Mutating an antibody Fv against a Hymenobacter histidine phosphatase family protein

The target is a histidine phosphatase family protein from Hymenobacter: MRHAEKGTEPANDPPLTPAGEQRALALRAKLKSKPVAAIFTTDTRRTRATVAPLAAALKLTPQVYNPRQLTELATQIKQTYAGKTVVVVGHSNTILETAEALGATRPVPTIGDAEFNYLLEVKVPAQGASTAKATRYGAGQK

The starting Fv, numbered sequentially along each chain, is: VH: QVQLVQSGAEVKKPGSSVKVSCKASGYSFNDYELHWVRQAPGQGLEWMGWILALFDLTQYNEKFKGRVTITADKSTSTAYMELSSLRSEDTAVYYCARNDFQASYWGQGTTVTVSS VL: DIQMTQSPSSLSASVGDRVTITCKASQNIYKNVAWYQQKPGKAPKSLISSANKLQSGVPSRFSGSGSGTDFTLTISSLQPEDFATYFCQQHIFTPFTFGQGTKVEIK

Predicted complex (target, then binder):
Amino acid sequence: MRHAEKGTEPANDPPLTPAGEQRALALRAKLKSKPVAAIFTTDTRRTRATVAPLAAALKLTPQVYNPRQLTELATQIKQTYAGKTVVVVGHSNTILETAEALGATRPVPTIGDAEFNYLLEVKVPAQGASTAKATRYGAGQK
Amino acid sequence: QVQLVQSGAEVKKPGSSVKVSCKASGYSFNDYELHWVRQAPGQGLEWMGWILALFDLTQYNEKFKGRVTITADKSTSTAYMELSSLRSEDTAVYYCARNDFQASYWGQGTTVTVSS
Amino acid sequence: DIQMTQSPSSLSASVGDRVTITCKASQNIYKNVAWYQQKPGKAPKSLISSANKLQSGVPSRFSGSGSGTDFTLTISSLQPEDFATYFCQQHIFTPFTFGQGTKVEIK
Repeated sequence: MRHAEKGTEPANDPPLTPAGEQRALALRAKLKSKPVAAIFTTDTRRTRATVAPLAAALKLTPQVYNPRQLTELATQIKQTYAGKTVVVVGHSNTILETAEALGATRPVPTIGDAEFNYLLEVKVPAQGASTAKATRYGAGQK
Repeated sequence: QVQLVQSGAEVKKPGSSVKVSCKASGYSFNDYELHWVRQAPGQGLEWMGWILALFDLTQYNEKFKGRVTITADKSTSTAYMELSSLRSEDTAVYYCARNDFQASYWGQGTTVTVSS
Repeated sequence: DIQMTQSPSSLSASVGDRVTITCKASQNIYKNVAWYQQKPGKAPKSLISSANKLQSGVPSRFSGSGSGTDFTLTISSLQPEDFATYFCQQHIFTPFTFGQGTKVEIK
């Protein structure tokens, strides 16, 4: 999924808004009972904050990945976390590409700048093609 | 530029409490986990817990049986660790630390001596 | 709780030697190991995170490897300033736990 709703300042690393904080809590509620083995985030205030409540509930420490090296992330997930469930938080311009790096067809063509409620579920089988499914969580888009 | 400055050394009697402060500067205090770690003399490191002020989230090492309380004051960028019902085995140096993926930052340590 | 077992507990080596310290986790922690250096009277200093990611400002003679349960810190050419105690730590499951330390002494 992408990070939750963000502010505008500072422009290069804005924090979550109050709406974004509520979305982070909704993500926790959605995923806290899942058998998550790892959480991956980019190194921004908004992405770290989006997964912080979930990470606390799961007693996990998020790991940073480089959003410009999605093939490396996909390889790490497939090799190190085979047979496990992981959570990846990224950006509107990277999360569909992350699904593709894992071998799936993107389930929607684009994610708009104002759309924060997508959750992409990617299944990577031991053999055969990966699949991706888009669902929504938390408050609707504005 | 990131600094963590802790309160001074303490000498305490068994059964009392101690509250150690950690004042942060040089970064967005609310956005990062602040950890508390202690080290008994000649011993290894022991993680006590952390706080994330943004969501008022805490986690504790259950080894301390609810004797540890970690709080934060957002207006002063200051975290606190309180350890109650002190025992002689709580004699240690107590550190606050901000860890992130690129670097870690540690306070100078606060020596707490528990003696009768 | 995850136990982290370091070996050796101490070692003596000469300047220029290759030094290897190992750390074993009681269960799979994937690559979620950090390594710290601590000198007497000082706070610990992070050297390595995520098993093999060198921290900012740490000399390249330090490296880490491993995954699963078995991890290694290597100093490729020991320097006089590398006298210290070294700790591993797992950083994925709370409570976070440390190895008991390895004291490195120069002969």

Every structure here is predicted, and every statement about binding is computed from those structures rather than measured.

1. What happens when heavy-chain Q102N is combined with light-chain T94E? Gln102 in CDR-H3 only grazes target Asp43, as Thr94 in CDR-L3 does target Lys59. Predicted binding is essentially unchanged, so the starting design remains the parent on which mutations are made. Asn102 still grazes Asp43 and Glu94 settles against Lys59 without a salt bridge, while heavy-chain Phe101 loses its contact with target Pro62.

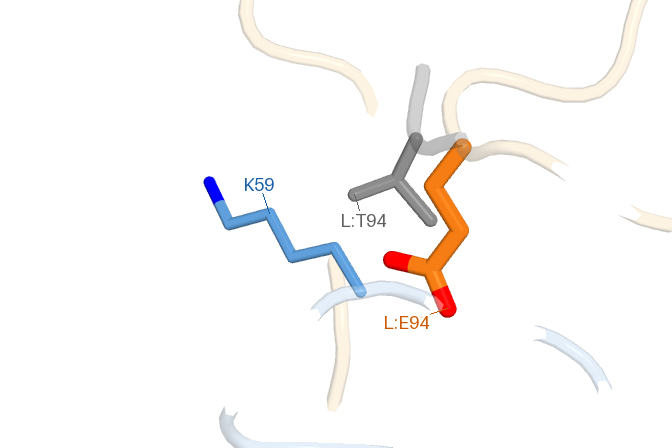
Light-chain T94E is shown beside target Lys59, with the old side chain gray, the new one orange and the target blue. In every panel, a dashed line is a polar contact in that particular model; the discussion ignores those that don't recur across predictions.

2. Does it matter if heavy-chain D56N removes a negative charge from CDR-H2, where Asp56 has no lasting contact with the target? The mutation is computed to be neutral, and the parent stays. Asn56 does not engage the target either, which probably explains the indifference.

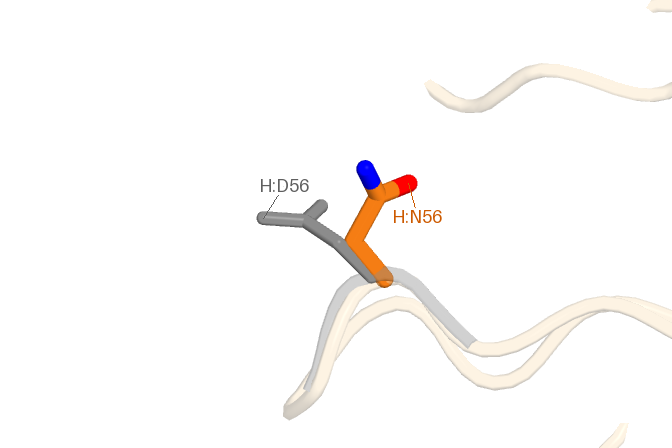
Heavy-chain D56N is shown with no target residue near enough to draw.

3. How does the design respond to heavy-chain S28A and F101R? Ser28 in CDR-H1 brushes target Arg45, and Phe101 in CDR-H3 lies against target Pro62, Gln63 and Val64. This variant is predicted to bind more tightly and becomes the parent. Ala28 still only brushes Arg45, and Arg101 retains just the Gln63 contact. The contacts do not explain the gain, and this step cannot assign it to either mutation.

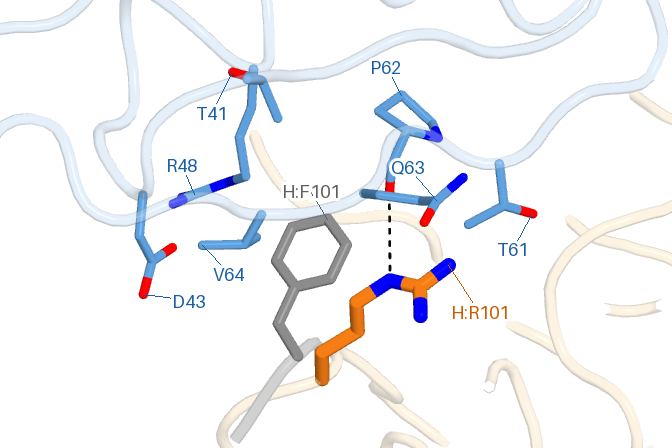
Heavy-chain F101R appears among target residues including Asp43, Arg48, Pro62, Gln63 and Val64.

4. What do larger aromatic side chains do, in the form of heavy-chain L54Y and light-chain T94W? In the parent, Leu54 in CDR-H2 touches target Glu21, and Thr94 shares a backbone hydrogen bond with target Lys59. Expected binding stays about level, and neither is kept. Tyr54 reaches target Pro15, Glu21 and Ala49 and hydrogen-bonds to the backbone of target Leu16, while Trp94 keeps the backbone bond and leans on Lys59. Added contact need not raise predicted affinity.

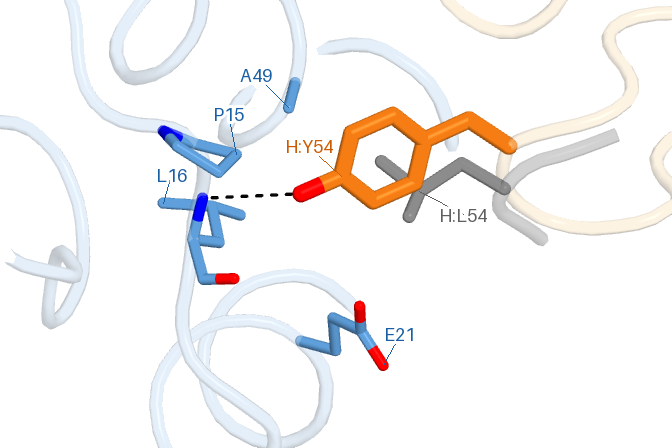
Heavy-chain L54Y is drawn with target Pro15, Leu16, Glu21 and Ala49.

5. What follows from heavy-chain Q102A with light-chain I92L? Gln102 skims target Asp43 and Val64, while Ile92 in CDR-L3 hydrogen-bonds through its backbone to target Thr61 and touches target Gln63. The predicted effect is negligible, so the parent stands. Ala102 is out of steady contact, Leu92 loses Gln63, and heavy-chain Asp100 now sits near the like-charged target Asp43. The bond between the backbones of Leu92 and Thr61 survives, which may help the loop tolerate the swap.

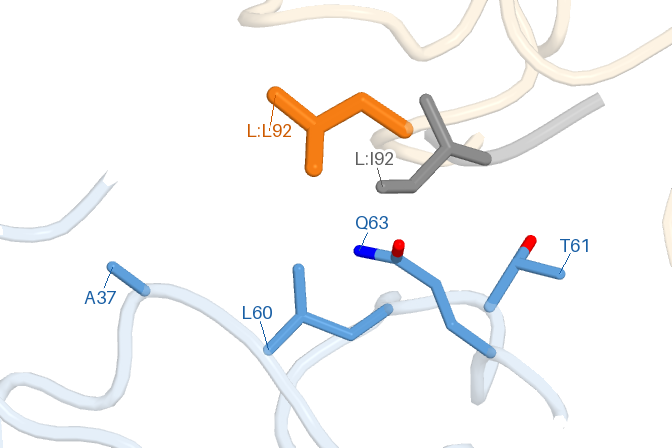
Light-chain I92L is shown with target Ala37, Leu60, Thr61 and Gln63.

6. What if heavy-chain R101A cuts the arginine resting on target Gln63 down to a methyl group? The variant is expected to bind about as well as the parent, which keeps Arg101. Ala101 touches target Val64 instead. It seems that neither the charge nor the reach of arginine is essential here.

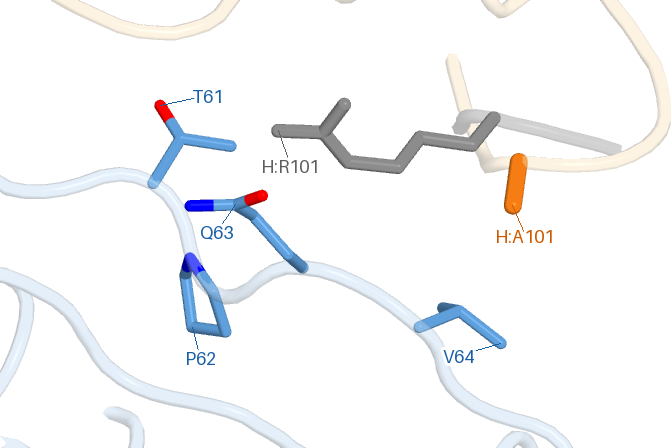
Target Thr61, Pro62, Gln63 and Val64 accompany heavy-chain R101A.

7. How does heavy-chain Q102A fare alone, given the glutamine's faint contact with target Asp43 and Val64? Computed binding hardly moves, and the mutation is left behind. Ala102 has no lasting target contact, suggesting that the glutamine's light touch contributes little.

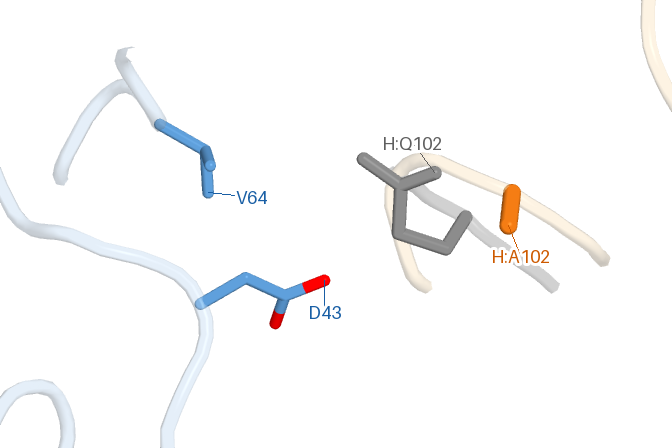
Heavy-chain Q102A is shown near target Asp43 and Val64.

8. What comes of light-chain F93R, which puts a charged side chain in place of the CDR-L3 ring lying against target Leu60? The mutation is computed to be favorable and is carried forward. Arg93 also lies against Leu60, plausibly using the hydrocarbon part of its side chain. Its charged tip may suit a partly exposed site better than a ring does, though the contacts alone do not show why.

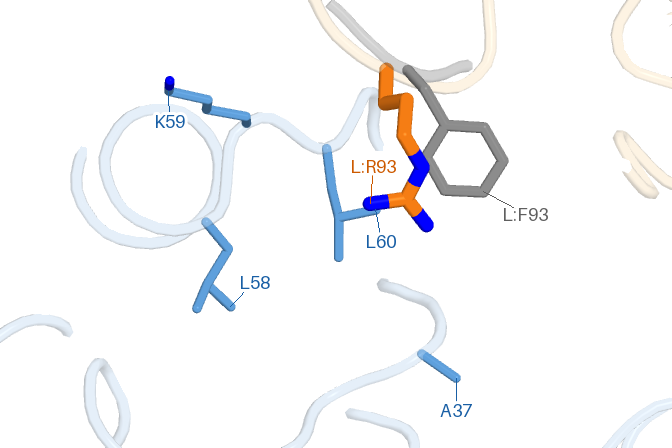
Light-chain F93R appears with target Ala37, Leu58, Lys59 and Leu60.

9. Where do heavy-chain A28P and light-chain F96H lead? Ala28 is at the edge of contact with target Arg45, as is Phe96 in CDR-L3 with target Thr61. Together they leave predicted affinity about where it is, and neither is adopted. Pro28 sits against Arg45, His96 hydrogen-bonds to Thr61, and heavy-chain Leu54 gains contact with target Glu21, all without evident net benefit.

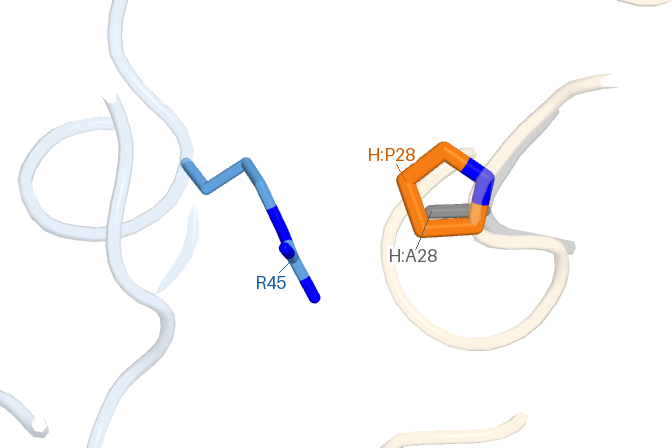
Heavy-chain A28P is drawn beside target Arg45.

10. What is the effect of placing aromatic rings in CDR-H3 through heavy-chain N99F and R101Y? Asn99 has no steady partner on the target, and Arg101 rests on target Gln63. The result is expected to be a stronger binder, and both mutations enter the parent. Yet Phe99 does not engage the target, and Tyr101 only grazes target Pro62. Heavy-chain Tyr32 loses its hydrogen bond to target Arg48, heavy-chain Gln59 loses packing against target Ala56, and heavy-chain Asp100 approaches target Asp43. These contacts do not account for the gain; an effect on the loop's own shape is one possibility.

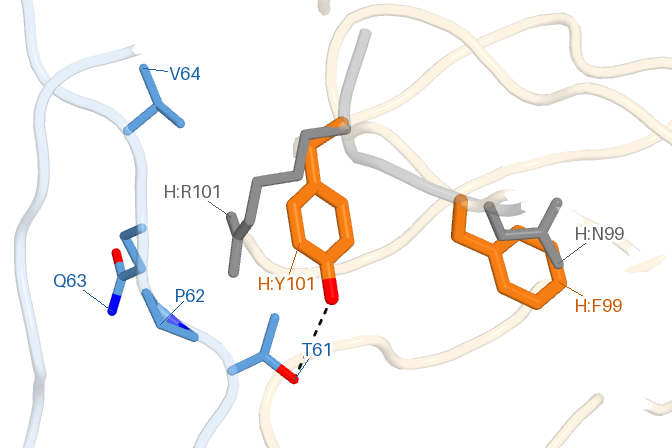
Heavy-chain R101Y and N99F are shown with target Thr61, Pro62, Gln63 and Val64.

11. How do heavy-chain L54P and light-chain I92S play out? Leu54 lightly touches target Glu21 and Ala49, and Ile92 makes its backbone bond to target Thr61. The variant is predicted to bind far more weakly and is dropped. Ser92 loses that bond and merely skims target Lys59, Leu60 and Thr61. Pro54 grazes Glu21, and neighboring heavy-chain Phe55 loses target Ala49 and Ala52, although heavy-chain Tyr32 regains its bond to target Arg48. Proline's restricted backbone may distort CDR-H2, but either mutation could contribute.

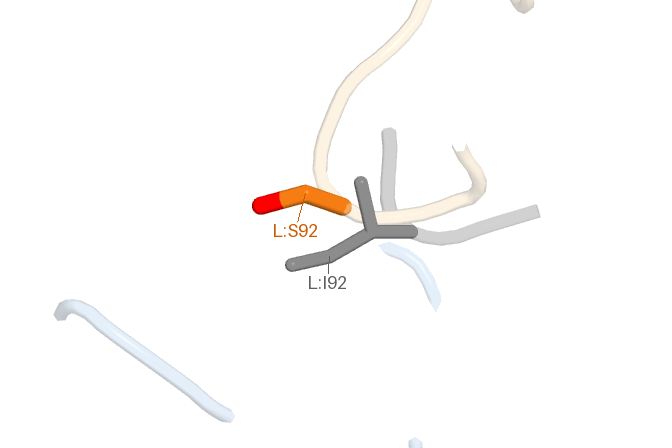
Light-chain I92S appears with no target residue close enough to include.

12. Does anything change when heavy-chain A28S restores the original serine, now that Ala28 sits against target Arg45? The predicted effect is neutral, and alanine stays. Ser28 touches Arg45 only faintly, and heavy-chain Tyr32 recovers its hydrogen bond to target Arg48. This hints that position 101 matters more in step 3, although the surrounding sequence now differs.

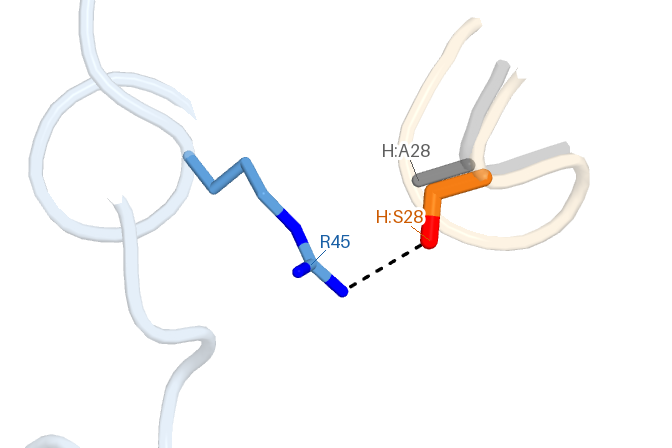
Target Arg45 is drawn next to heavy-chain A28S.

13. What about light-chain N32S, which shortens a CDR-L1 residue that just reaches target Gln63? Modelled binding is much the same, and the parent is retained. Ser32 keeps the marginal contact, and the bond from heavy-chain Tyr32 to target Arg48 reappears. Either small polar side chain apparently serves at this fringe of the site.

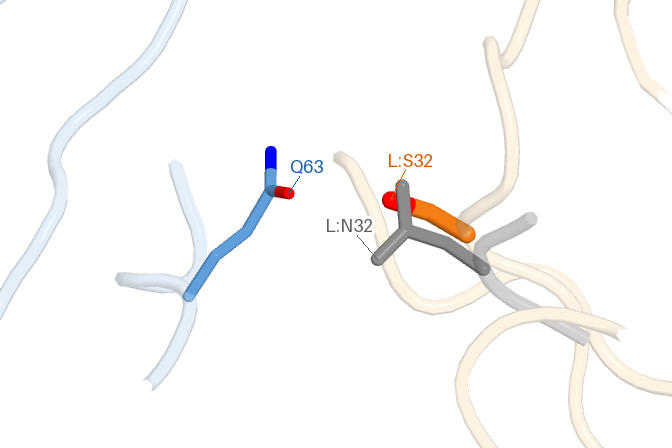
Light-chain N32S is shown with target Gln63.

14. What happens when heavy-chain L54P is paired with light-chain I92F? Again Leu54 starts out brushing target Glu21 and Ala49, with Ile92 bonded to the backbone of target Thr61. The predicted effect is strongly negative, and the pair is discarded. Phe92 preserves the bond and adds contact with target Leu60, Pro54 grazes Glu21, and heavy-chain Asp100 is no longer close to target Asp43. Little in these contacts explains the loss. Proline, shared with step 11, is the likelier cause, though it is not tested alone.

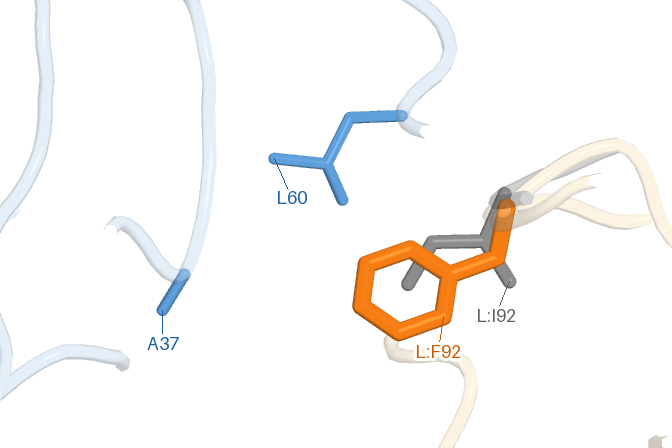
Light-chain I92F appears beside target Ala37 and Leu60.

15. How does heavy-chain D31L affect a CDR-H1 position where aspartate lies against target Arg45 and forms a salt bridge with it? The mutation is computed to be unfavorable, so Asp31 remains. Leu31 still touches Arg45 but cannot pair with its charge, while heavy-chain Leu54 makes firmer contact with target Glu21. A nonpolar side chain is probably a poor neighbor for the charged end of this arginine.

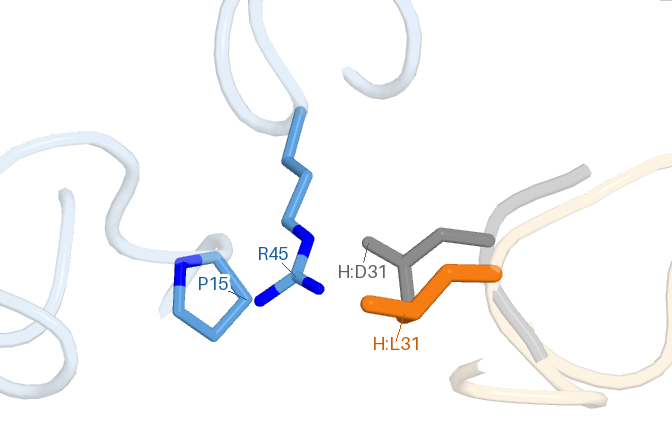
Heavy-chain D31L is drawn with target Pro15 and Arg45.

16. And what of heavy-chain D31S with light-chain I92L, replacing the salt-bridge partner of target Arg45 and the backbone partner of target Thr61? Predicted binding roughly matches that of the parent, which is kept. Ser31 touches Arg45 without a salt bridge, and Leu92 holds the backbone bond while meeting target Leu60. A small polar residue may be enough beside Arg45, or Leu92 may offset a loss there.

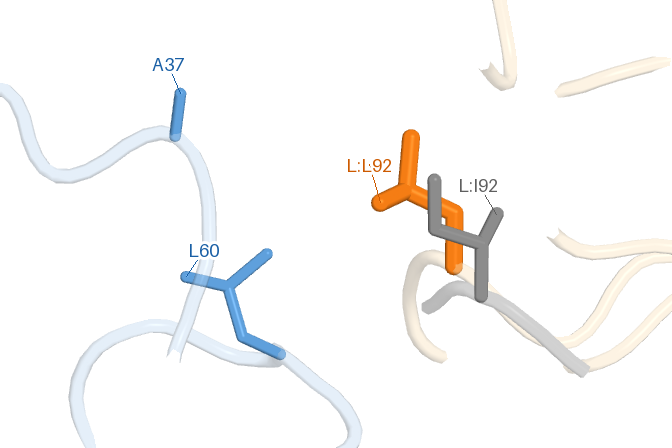
Light-chain I92L is shown alongside target Ala37 and Leu60.

17. What results from heavy-chain D31P and Y101K, where Asp31 pairs with target Arg45 and Tyr101 brushes target Pro62? This variant is expected to be a weaker binder and is not taken up. Pro31 loses the salt bridge and scarcely reaches Arg45, and Lys101 only grazes target Asp43. Removing a polar partner from Arg45 would fit step 15, but the effects of the two mutations cannot be separated.

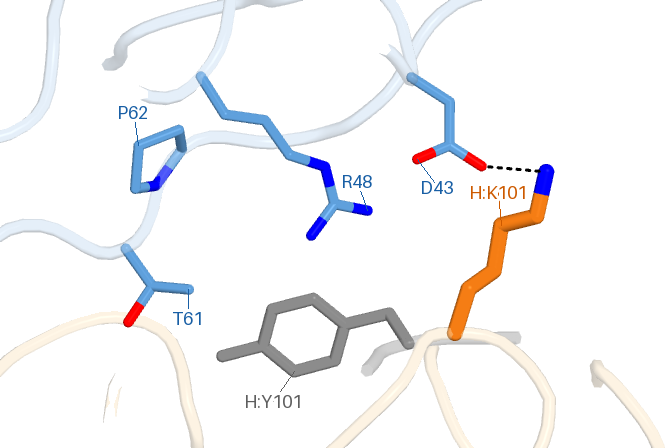
Heavy-chain Y101K appears with target Asp43, Arg48, Thr61 and Pro62.

The best design is the parent established in step 10, which is predicted to bind far more tightly than the start. It carries heavy-chain S28A, N99F and F101Y and light-chain F93R: VH: QVQLVQSGAEVKKPGSSVKVSCKASGYAFNDYELHWVRQAPGQGLEWMGWILALFDLTQYNEKFKGRVTITADKSTSTAYMELSSLRSEDTAVYYCARFDYQASYWGQGTTVTVSS VL: DIQMTQSPSSLSASVGDRVTITCKASQNIYKNVAWYQQKPGKAPKSLISSANKLQSGVPSRFSGSGSGTDFTLTISSLQPEDFATYFCQQHIRTPFTFGQGTKVEIK

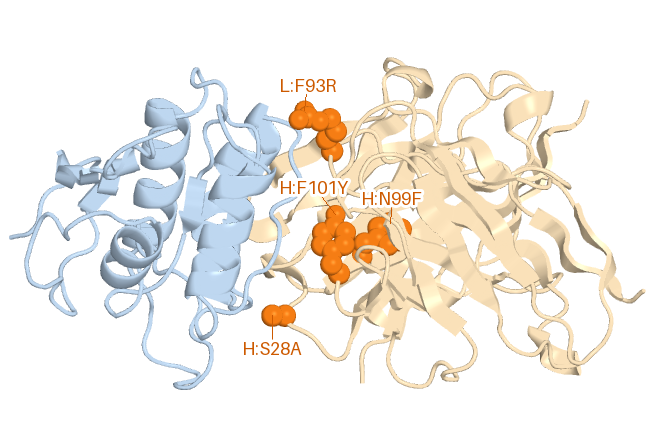
The whole final complex shows the target in pale blue, the binder in pale orange and the side chains that differ from the start as orange spheres.

So what does this target want from a binder? Along its helices, the predictions favor a polar residue at heavy-chain 31, with aspartate supplying a salt bridge to target Arg45, and heavy-chain Ala28 and Tyr32 meeting target Arg45 and Arg48. In CDR-H2, Phe55 covers target Glu21, Ala24, Ala49, Ala52 and Pro53. Heavy-chain Trp50 and Leu57 add nonpolar contact with target Ala56 and Pro53, and heavy-chain Gln59 hydrogen-bonds to the Ala56 backbone. Aromatic and aliphatic side chains appear to suit this alanine-rich surface, although these CDR-H2 positions are never varied.

Along the target loop from Lys59 to Thr61, the favored design relies on backbone hydrogen bonds from light-chain His91, Ile92 and Thr94, while light-chain Tyr30 rests on target Thr80 and Tyr81. The predictions prefer arginine to phenylalanine at light-chain 93 and tolerate leucine at light-chain 92 in the pairs tried. They also favor heavy-chain Phe99 and Tyr101 together, despite little direct contact.

The predictions argue against leucine at heavy-chain 31 and, on the evidence of paired mutations only, against proline at heavy-chain 54. Proline at heavy-chain 31, lysine at heavy-chain 101 and serine at light-chain 92 are less certain suspects. Extra contacts at the rim of the site bring no clear predicted gain.